The target was tryptophan-rich sensory protein from Streptomyces.

Target sequence: MGAARRIQKRLGRRGSILAGIGTMELVYGLQVVIDPRYGVVRGVGVLTHLRPMPWWGVLWMLCGAAALVLAFEPKPKWDRWGFAAAWVPMEIWSLANLVAWLSGDFHQAWTSAVTWGVWAYIVTAINRWPEYYVRGNEYGA

Starting minibinder: SPGREAIIAFMNRLLDEAVATASRQPLDDLGPGAPEEARAEAMRKITLMEETAKIGHKIIRARLTTIK

Predicted starting complex, target first:
Amino acid sequence: MGAARRIQKRLGRRGSILAGIGTMELVYGLQVVIDPRYGVVRGVGVLTHLRPMPWWGVLWMLCGAAALVLAFEPKPKWDRWGFAAAWVPMEIWSLANLVAWLSGDFHQAWTSAVTWGVWAYIVTAINRWPEYYVRGNEYGA
Amino acid sequence: SPGREAIIAFMNRLLDEAVATASRQPLDDLGPGAPEEARAEAMRKITLMEETAKIGHKIIRARLTTIK
């Protein structure tokens, strides 16, 4: 049992990270749905012009659930869609905060724009690190 | 690839709409007698947001392309 679980985690090294991100996105999205006035959404107020804030919380939860489910998928093709799902809400948050900062709507939004932007980059960068043993550098990955 | 293109289109549209909304405010906030410095700053904000949208479109596509 432990060996099979380690093999699953080892082969899904990216999947372990994806499951963690998916869980975080589920929890964060739930918080946004339950209390849309929670202070962590201050920098994304522009999004309410498009949809109510709980809608965005549901988007976070759906993306997190998809990432979590796909983290355990053995097919490599579906694994990358898990990373795409994890990326979407992070990039939206980064860009919305950047717009809020540049427009002057929220002076400190640049810190959140950078934070979510870095996480969005990391998620896509990890997708380029499959279970390569030696070949990443050889192919310029 | 239709799924990837749909996600790119969604993200690009969201960015364009957010930038369009944010870009209307700097000039609308200026009064008729606003000093030249205030007008120049408003124009810099608009230009910066337009450049950010262009860069954002490139980032969005690049990120989704590397995922497949």

The structures and binding effects below were computed rather than measured, so treat them as plausible guesses.

The first candidate combined p.Ile60Arg and p.Leu64Thr in the binder's second helix, and was a poorer predicted binder than the start. Both original side chains had rested against target Trp87. The candidate could not be placed reliably, so its contacts were unknown. Charged and polar groups probably suited that aromatic surface less well, though neither edit could be blamed alone. The start remained the baseline.

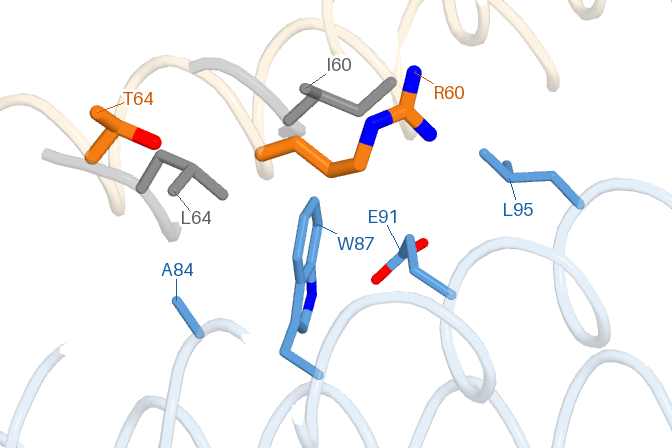
Edits p.Ile60Arg and p.Leu64Thr overlaid on the earlier pose near target Trp87, with old side chains gray, new ones orange and target residues blue. Dashes in these pictures mark polar contacts in a single prediction; a bond that most other predictions lack is treated as absent in the text.

Pairing p.Ile60Tyr with p.Arg63Lys also weakened the modelled interaction. Binder Arg63 had lain against target Trp87, Tyr121 and Thr124, sharing the tryptophan with binder Ile60. Again, no trustworthy pose emerged. Tyrosine's bulk or the loss of arginine's flat guanidinium group might have been responsible.

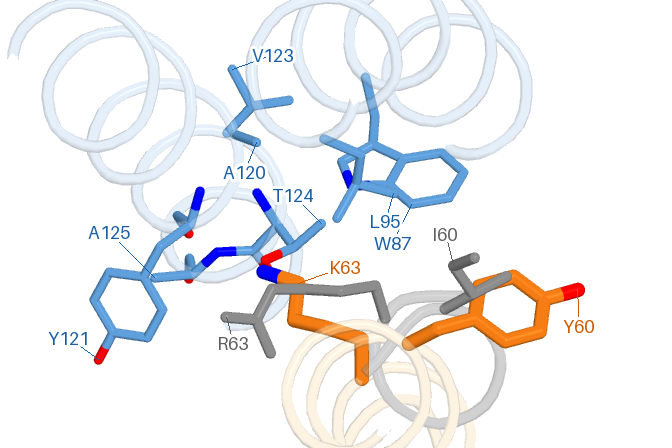
Edits p.Ile60Tyr and p.Arg63Lys overlaid on the earlier pose near target Trp87, Tyr121 and Thr124.

With p.Ala18Met and p.Arg63His, the modelled interaction became far stronger. In the first helix, Ala18 had reached only target Val46, whereas methionine also met Leu47, Leu95 and Ala96, plausibly filling a hydrophobic gap. Binder His63 gave up target Tyr121, stayed against Trp87 and Thr124, and hydrogen-bonded to the threonine. Either edit could have driven the gain, and both entered the baseline.

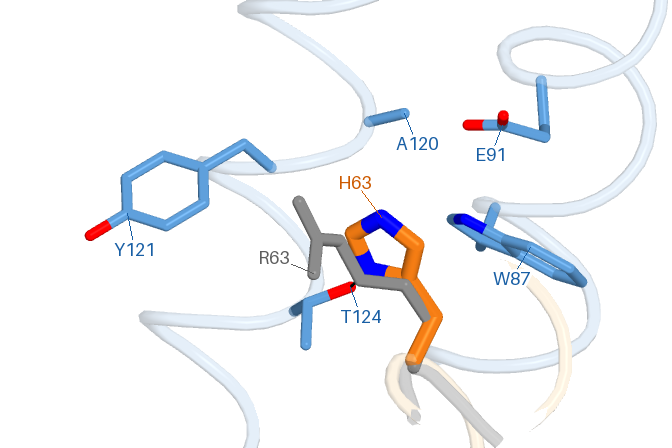
Edit p.Arg63His beside target Trp87, Tyr121 and Thr124.

Next, p.Lys68Leu at the binder's C-terminus was superior by the score. Lysine had found no lasting partner, while leucine settled against target Arg80, Trp81 and Ala84. Binder Ile67 shifted from target Arg80 and Trp81 to Phe83 and Trp87, and binder Thr66 now used its backbone to hydrogen-bond to target Asn127. Added nonpolar packing and the removal of a positive charge near an arginine were both plausible reasons. The edit was kept.

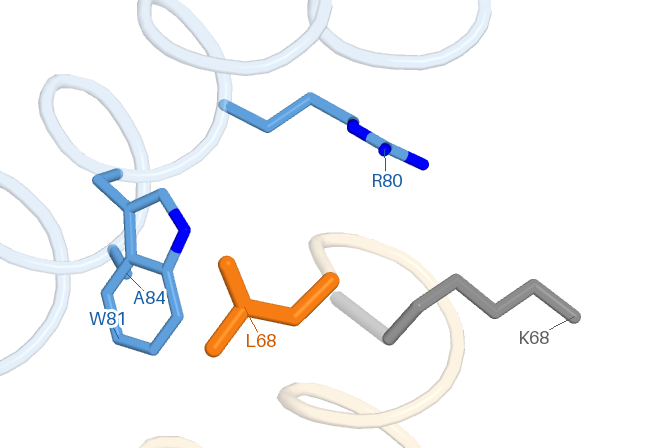
Edit p.Lys68Leu near target Arg80, Trp81 and Ala84, with the old binder overlaid on the new pose.

The edit p.Leu64Arg gave a poorer predicted binder and was dropped. Leucine had leaned on target Trp87, but arginine held no stable contact. Binder Ile60 also lost its packing on that ring, His63 lost a hydrogen bond to it, and Leu15 left target Leu95. New contacts from binder Ile7 and Thr52 apparently did not compensate, suggesting that Leu64 helped seat its neighbors around the tryptophan.

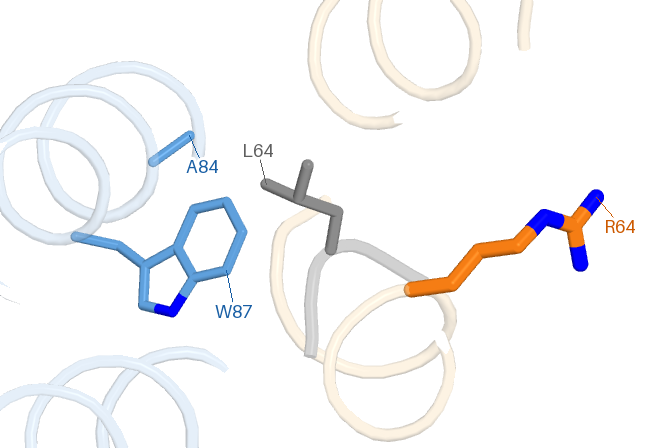
Edit p.Leu64Arg near target Ala84 and Trp87.

After p.Gln25Met in the first helix, predicted binding was about the same. Methionine reached target His49, where glutamine had made no consistent contact, but binder Thr66 and Ile67 lost their backbone hydrogen bonds to target Asn127. These changes may have cancelled out, and Gln25 stayed.

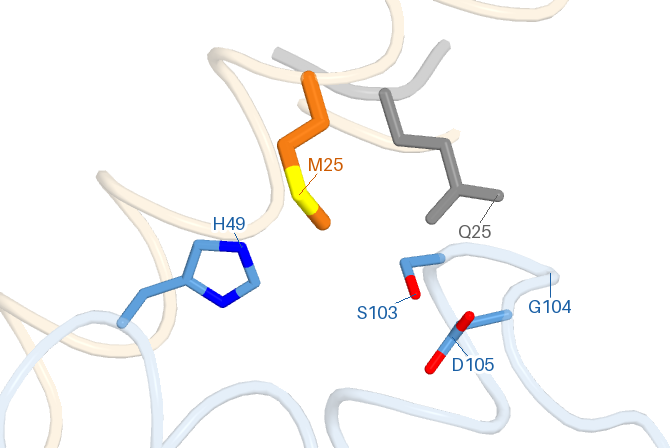
Edit p.Gln25Met near target His49 and Ser103.

The candidate carrying p.Arg4Lys tied with the baseline by the score and was set aside. Near the start of the first helix, either side chain only grazed target Trp81, so exchanging one positive residue for another probably had little to disturb.

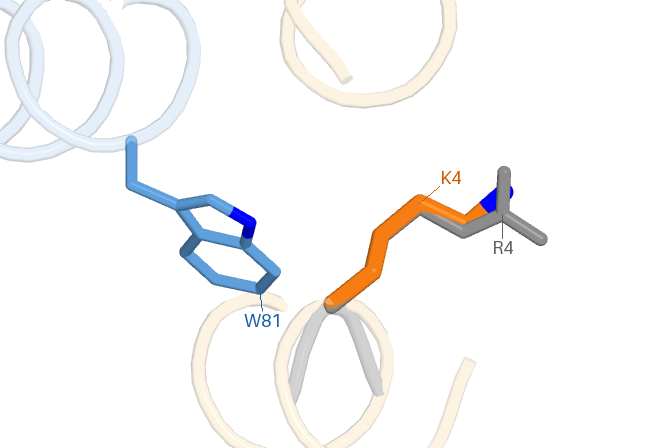
Edit p.Arg4Lys beside target Trp81.

Together, p.Thr21Ile and p.Gln25Asn left the modelled interaction essentially unchanged. Isoleucine retained threonine's contacts with target Val46 and His49 and added Leu50, a reasonable partner for a hydrophobic side chain. However, binder Leu15 lost target Leu95, and Asn25 was as unengaged as the glutamine had been. Neither edit was retained.

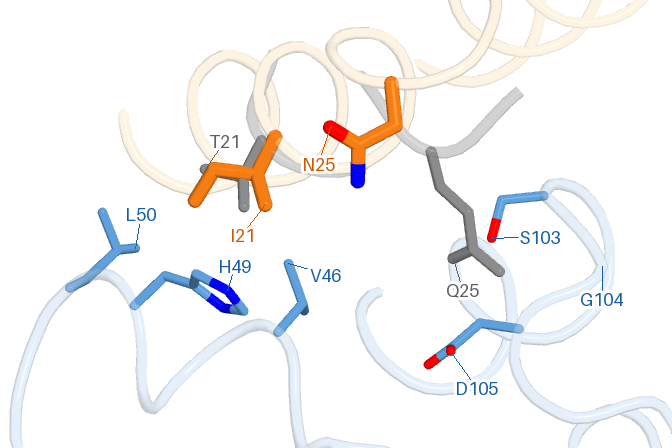
Edits p.Thr21Ile and p.Gln25Asn near target Val46, His49 and Leu50.

In the second helix, p.Thr52Tyr produced a comparable predicted binder. Threonine had touched target Leu98 and Leu102, while tyrosine kept only Leu102. Binder Leu68 gained a backbone hydrogen bond to target Arg80, but the larger ring itself found no extra partner, and the baseline stood.

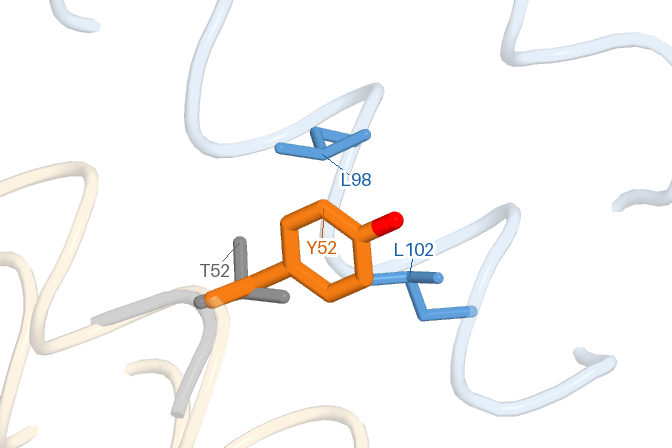
Edit p.Thr52Tyr beside target Leu98 and Leu102.

The combination of p.His63Glu and p.Leu68His was far inferior by the score. Binder His63 had hydrogen-bonded to target Trp87 and packed against it and Thr124, while binder Leu68 had covered target Arg80, Trp81 and Ala84. With no dependable pose, any explanation was tentative: glutamate may have put a negative charge too near target Glu91, and histidine may have matched the terminal patch less well than leucine. Both were discarded.

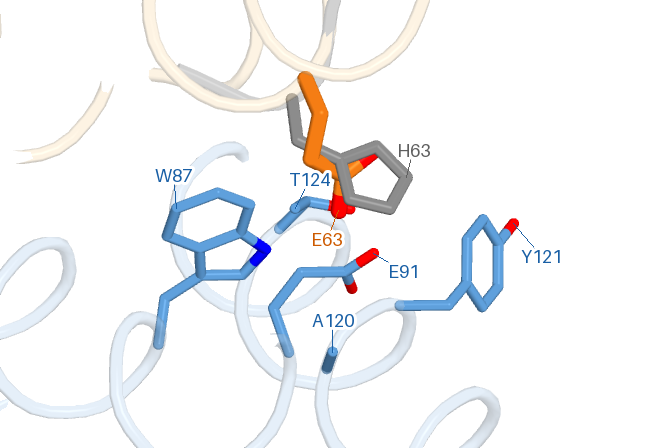
Edit p.His63Glu overlaid on the earlier pose near target Trp87, Glu91 and Thr124.

With p.Phe10Trp in the first helix, predicted binding held level. Phenylalanine had only brushed target Ile92, and the larger indole packed against both Val88 and Ile92. Binder Met11 moved from that isoleucine to the valine, and binder His63 gained a hydrogen bond to target Glu91. The packing seemed partly redistributed rather than added, and Phe10 remained.

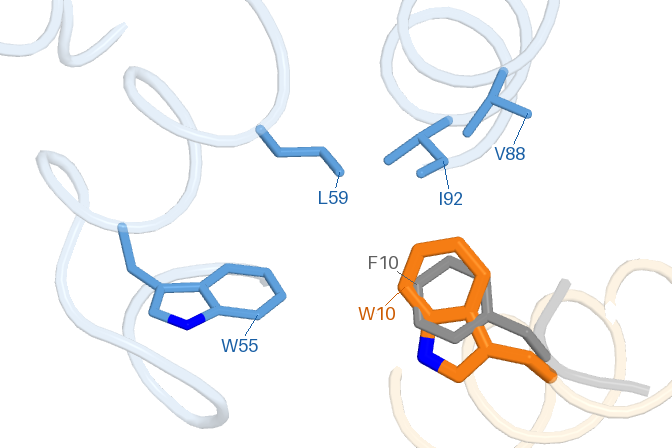
Edit p.Phe10Trp beside target Val88 and Ile92.

Introducing p.Ala22Trp with p.Ile67Tyr made the modelled interaction far weaker. Trp22 pressed against target Val46, Val99 and Ser103, which alanine had scarcely reached, as well as Asp105. Tyr67 traded target Phe83 for Val123 and formed hydrogen bonds to Thr124. Meanwhile, binder positions 66 and 67 lost their backbone hydrogen bonds to target Asn127, and binder His63 stopped packing on target Thr124. One or both large rings may have disturbed the fit despite the new contacts, and the pair was rejected.

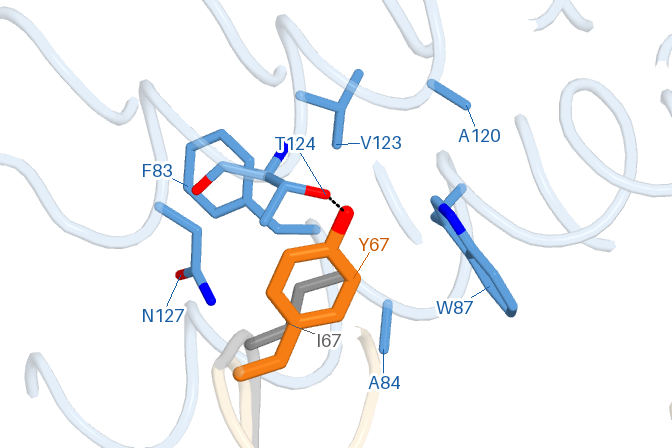
Edit p.Ile67Tyr among target Phe83, Trp87, Val123, Thr124 and Asn127.

Near the binder's N-terminus, p.Gly3Glu made no real difference by the score. Glutamate lay against target Trp81, which glycine had hardly touched. This peripheral contact apparently added little, and the edit was not carried forward.

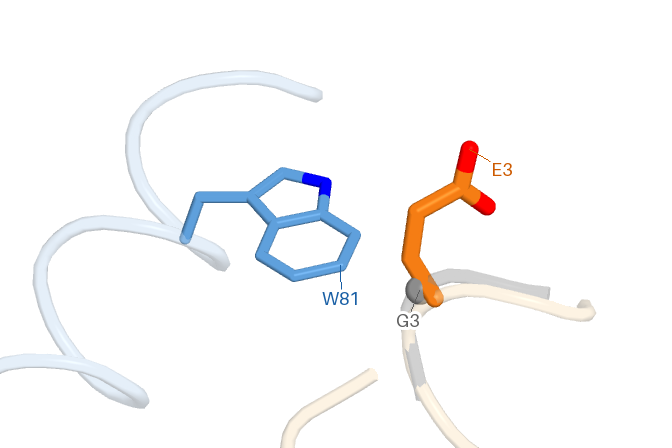
Edit p.Gly3Glu beside target Trp81.

The candidate with p.Pro26Leu, at the end of the first helix, was a better predicted binder. Proline had skimmed target Ser103, whereas leucine packed against it. Binder Lys45 also reached that serine and binder Gln25 hydrogen-bonded to target His49, although binder Thr52 lost target Leu98. Leucine's longer reach, or release of proline's backbone constraint, may have let this end settle more closely. This became the baseline.

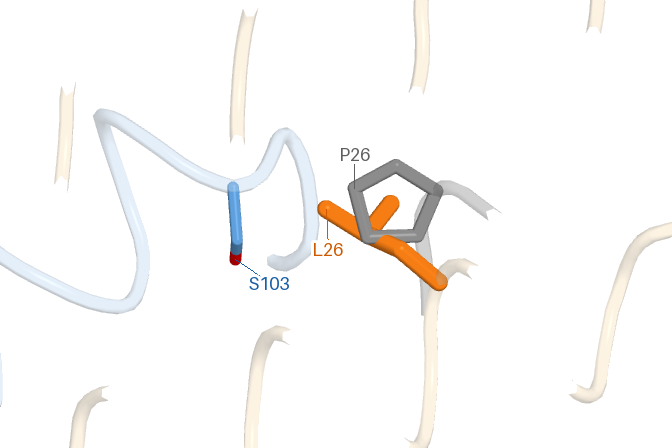
Edit p.Pro26Leu beside target Ser103.

Combining p.Arg4Tyr and p.Leu14Gln left predicted binding much as it was. Tyr4, like arginine, only glanced off target Trp81. Gln14 kept leucine's contact with target Trp56, lost Ile92 and hydrogen-bonded to Arg51. Binder Phe10 picked up target Trp55 and Ile92, and binder Met11 added target Val88, perhaps making up for the missing leucine. Binder Thr66 lost its backbone hydrogen bond to target Asn127. Neither edit was adopted.

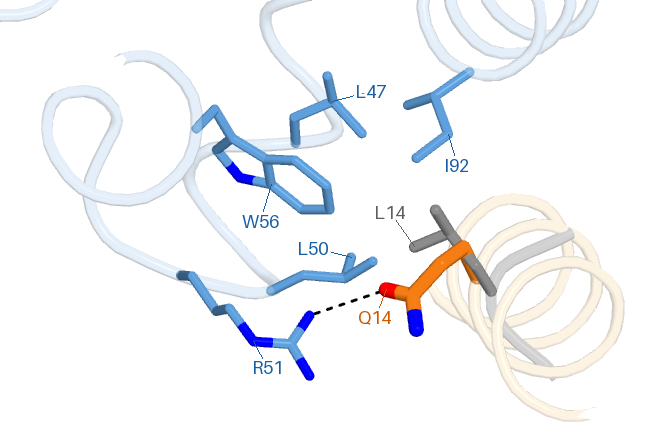
Edit p.Leu14Gln near target Arg51, Trp56 and Ile92.

The edit p.Thr47Ile neither strengthened nor weakened the modelled interaction appreciably, and was left out. This second-helix position had no persistent target contact with either side chain, so the added hydrophobic surface presumably went unused.

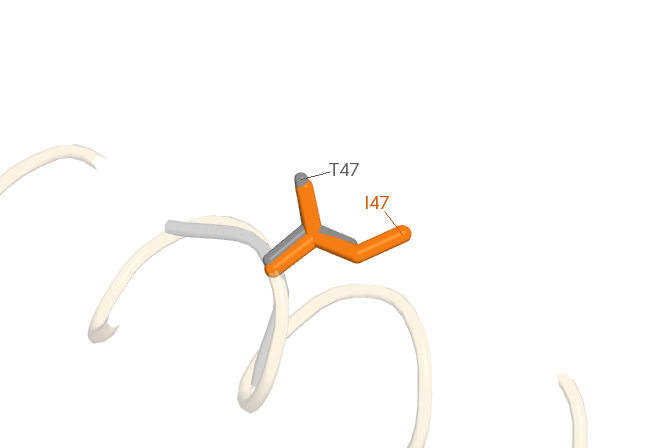
Edit p.Thr47Ile, with no target residue close enough to draw.

The best design overall carried p.Ala18Met, p.Pro26Leu, p.Arg63His and p.Lys68Leu. It was a far better predicted binder than the start, with a confidently modelled interface.

Final sequence: SPGREAIIAFMNRLLDEMVATASRQLLDDLGPGAPEEARAEAMRKITLMEETAKIGHKIIRAHLTTIL

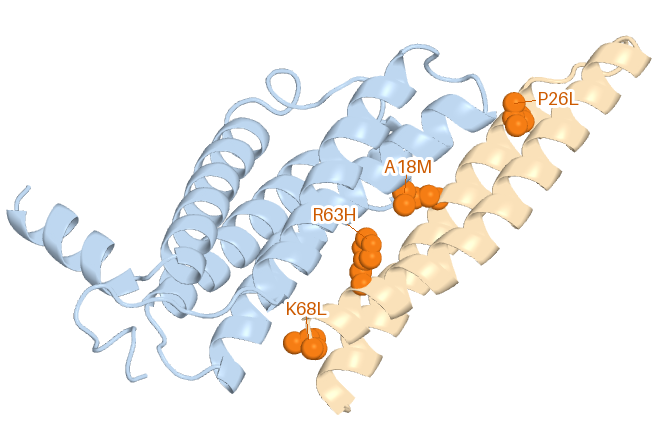
The final complex, with the target pale blue, the binder pale orange and side chains that differ from the start as orange spheres.

For this target, the predictions favored mostly aliphatic packing along both binder helices. On the first, Met18 reached target Val46, Leu47, Leu95 and Ala96, alongside the packing of binder Ile7, Met11, Leu14 and Leu15. On the second, Ile60, Leu64 and Ile67 surrounded target Trp87, while binder His63 supplied a ring that could both pack and hydrogen-bond. The benefit of Met18 and His63 was seen only jointly. Leucine was favored individually at binder position 68, against target Arg80, Trp81 and Ala84, and at position 26, against target Ser103. Binder Leu48, Met49 and Thr52 covered the adjacent target Leu102.

The predictions argued against arginine at binder position 64 and, from paired edits only, against new charges at 60 or 63, histidine at 68, and large aromatics at 22, 60 or 67. The edits tried at 3, 4, 10, 14, 21, 25, 47 and 52 made little difference, even when they added contacts. Above all, the predictions favored preserving a close, largely nonpolar fit around target Trp87.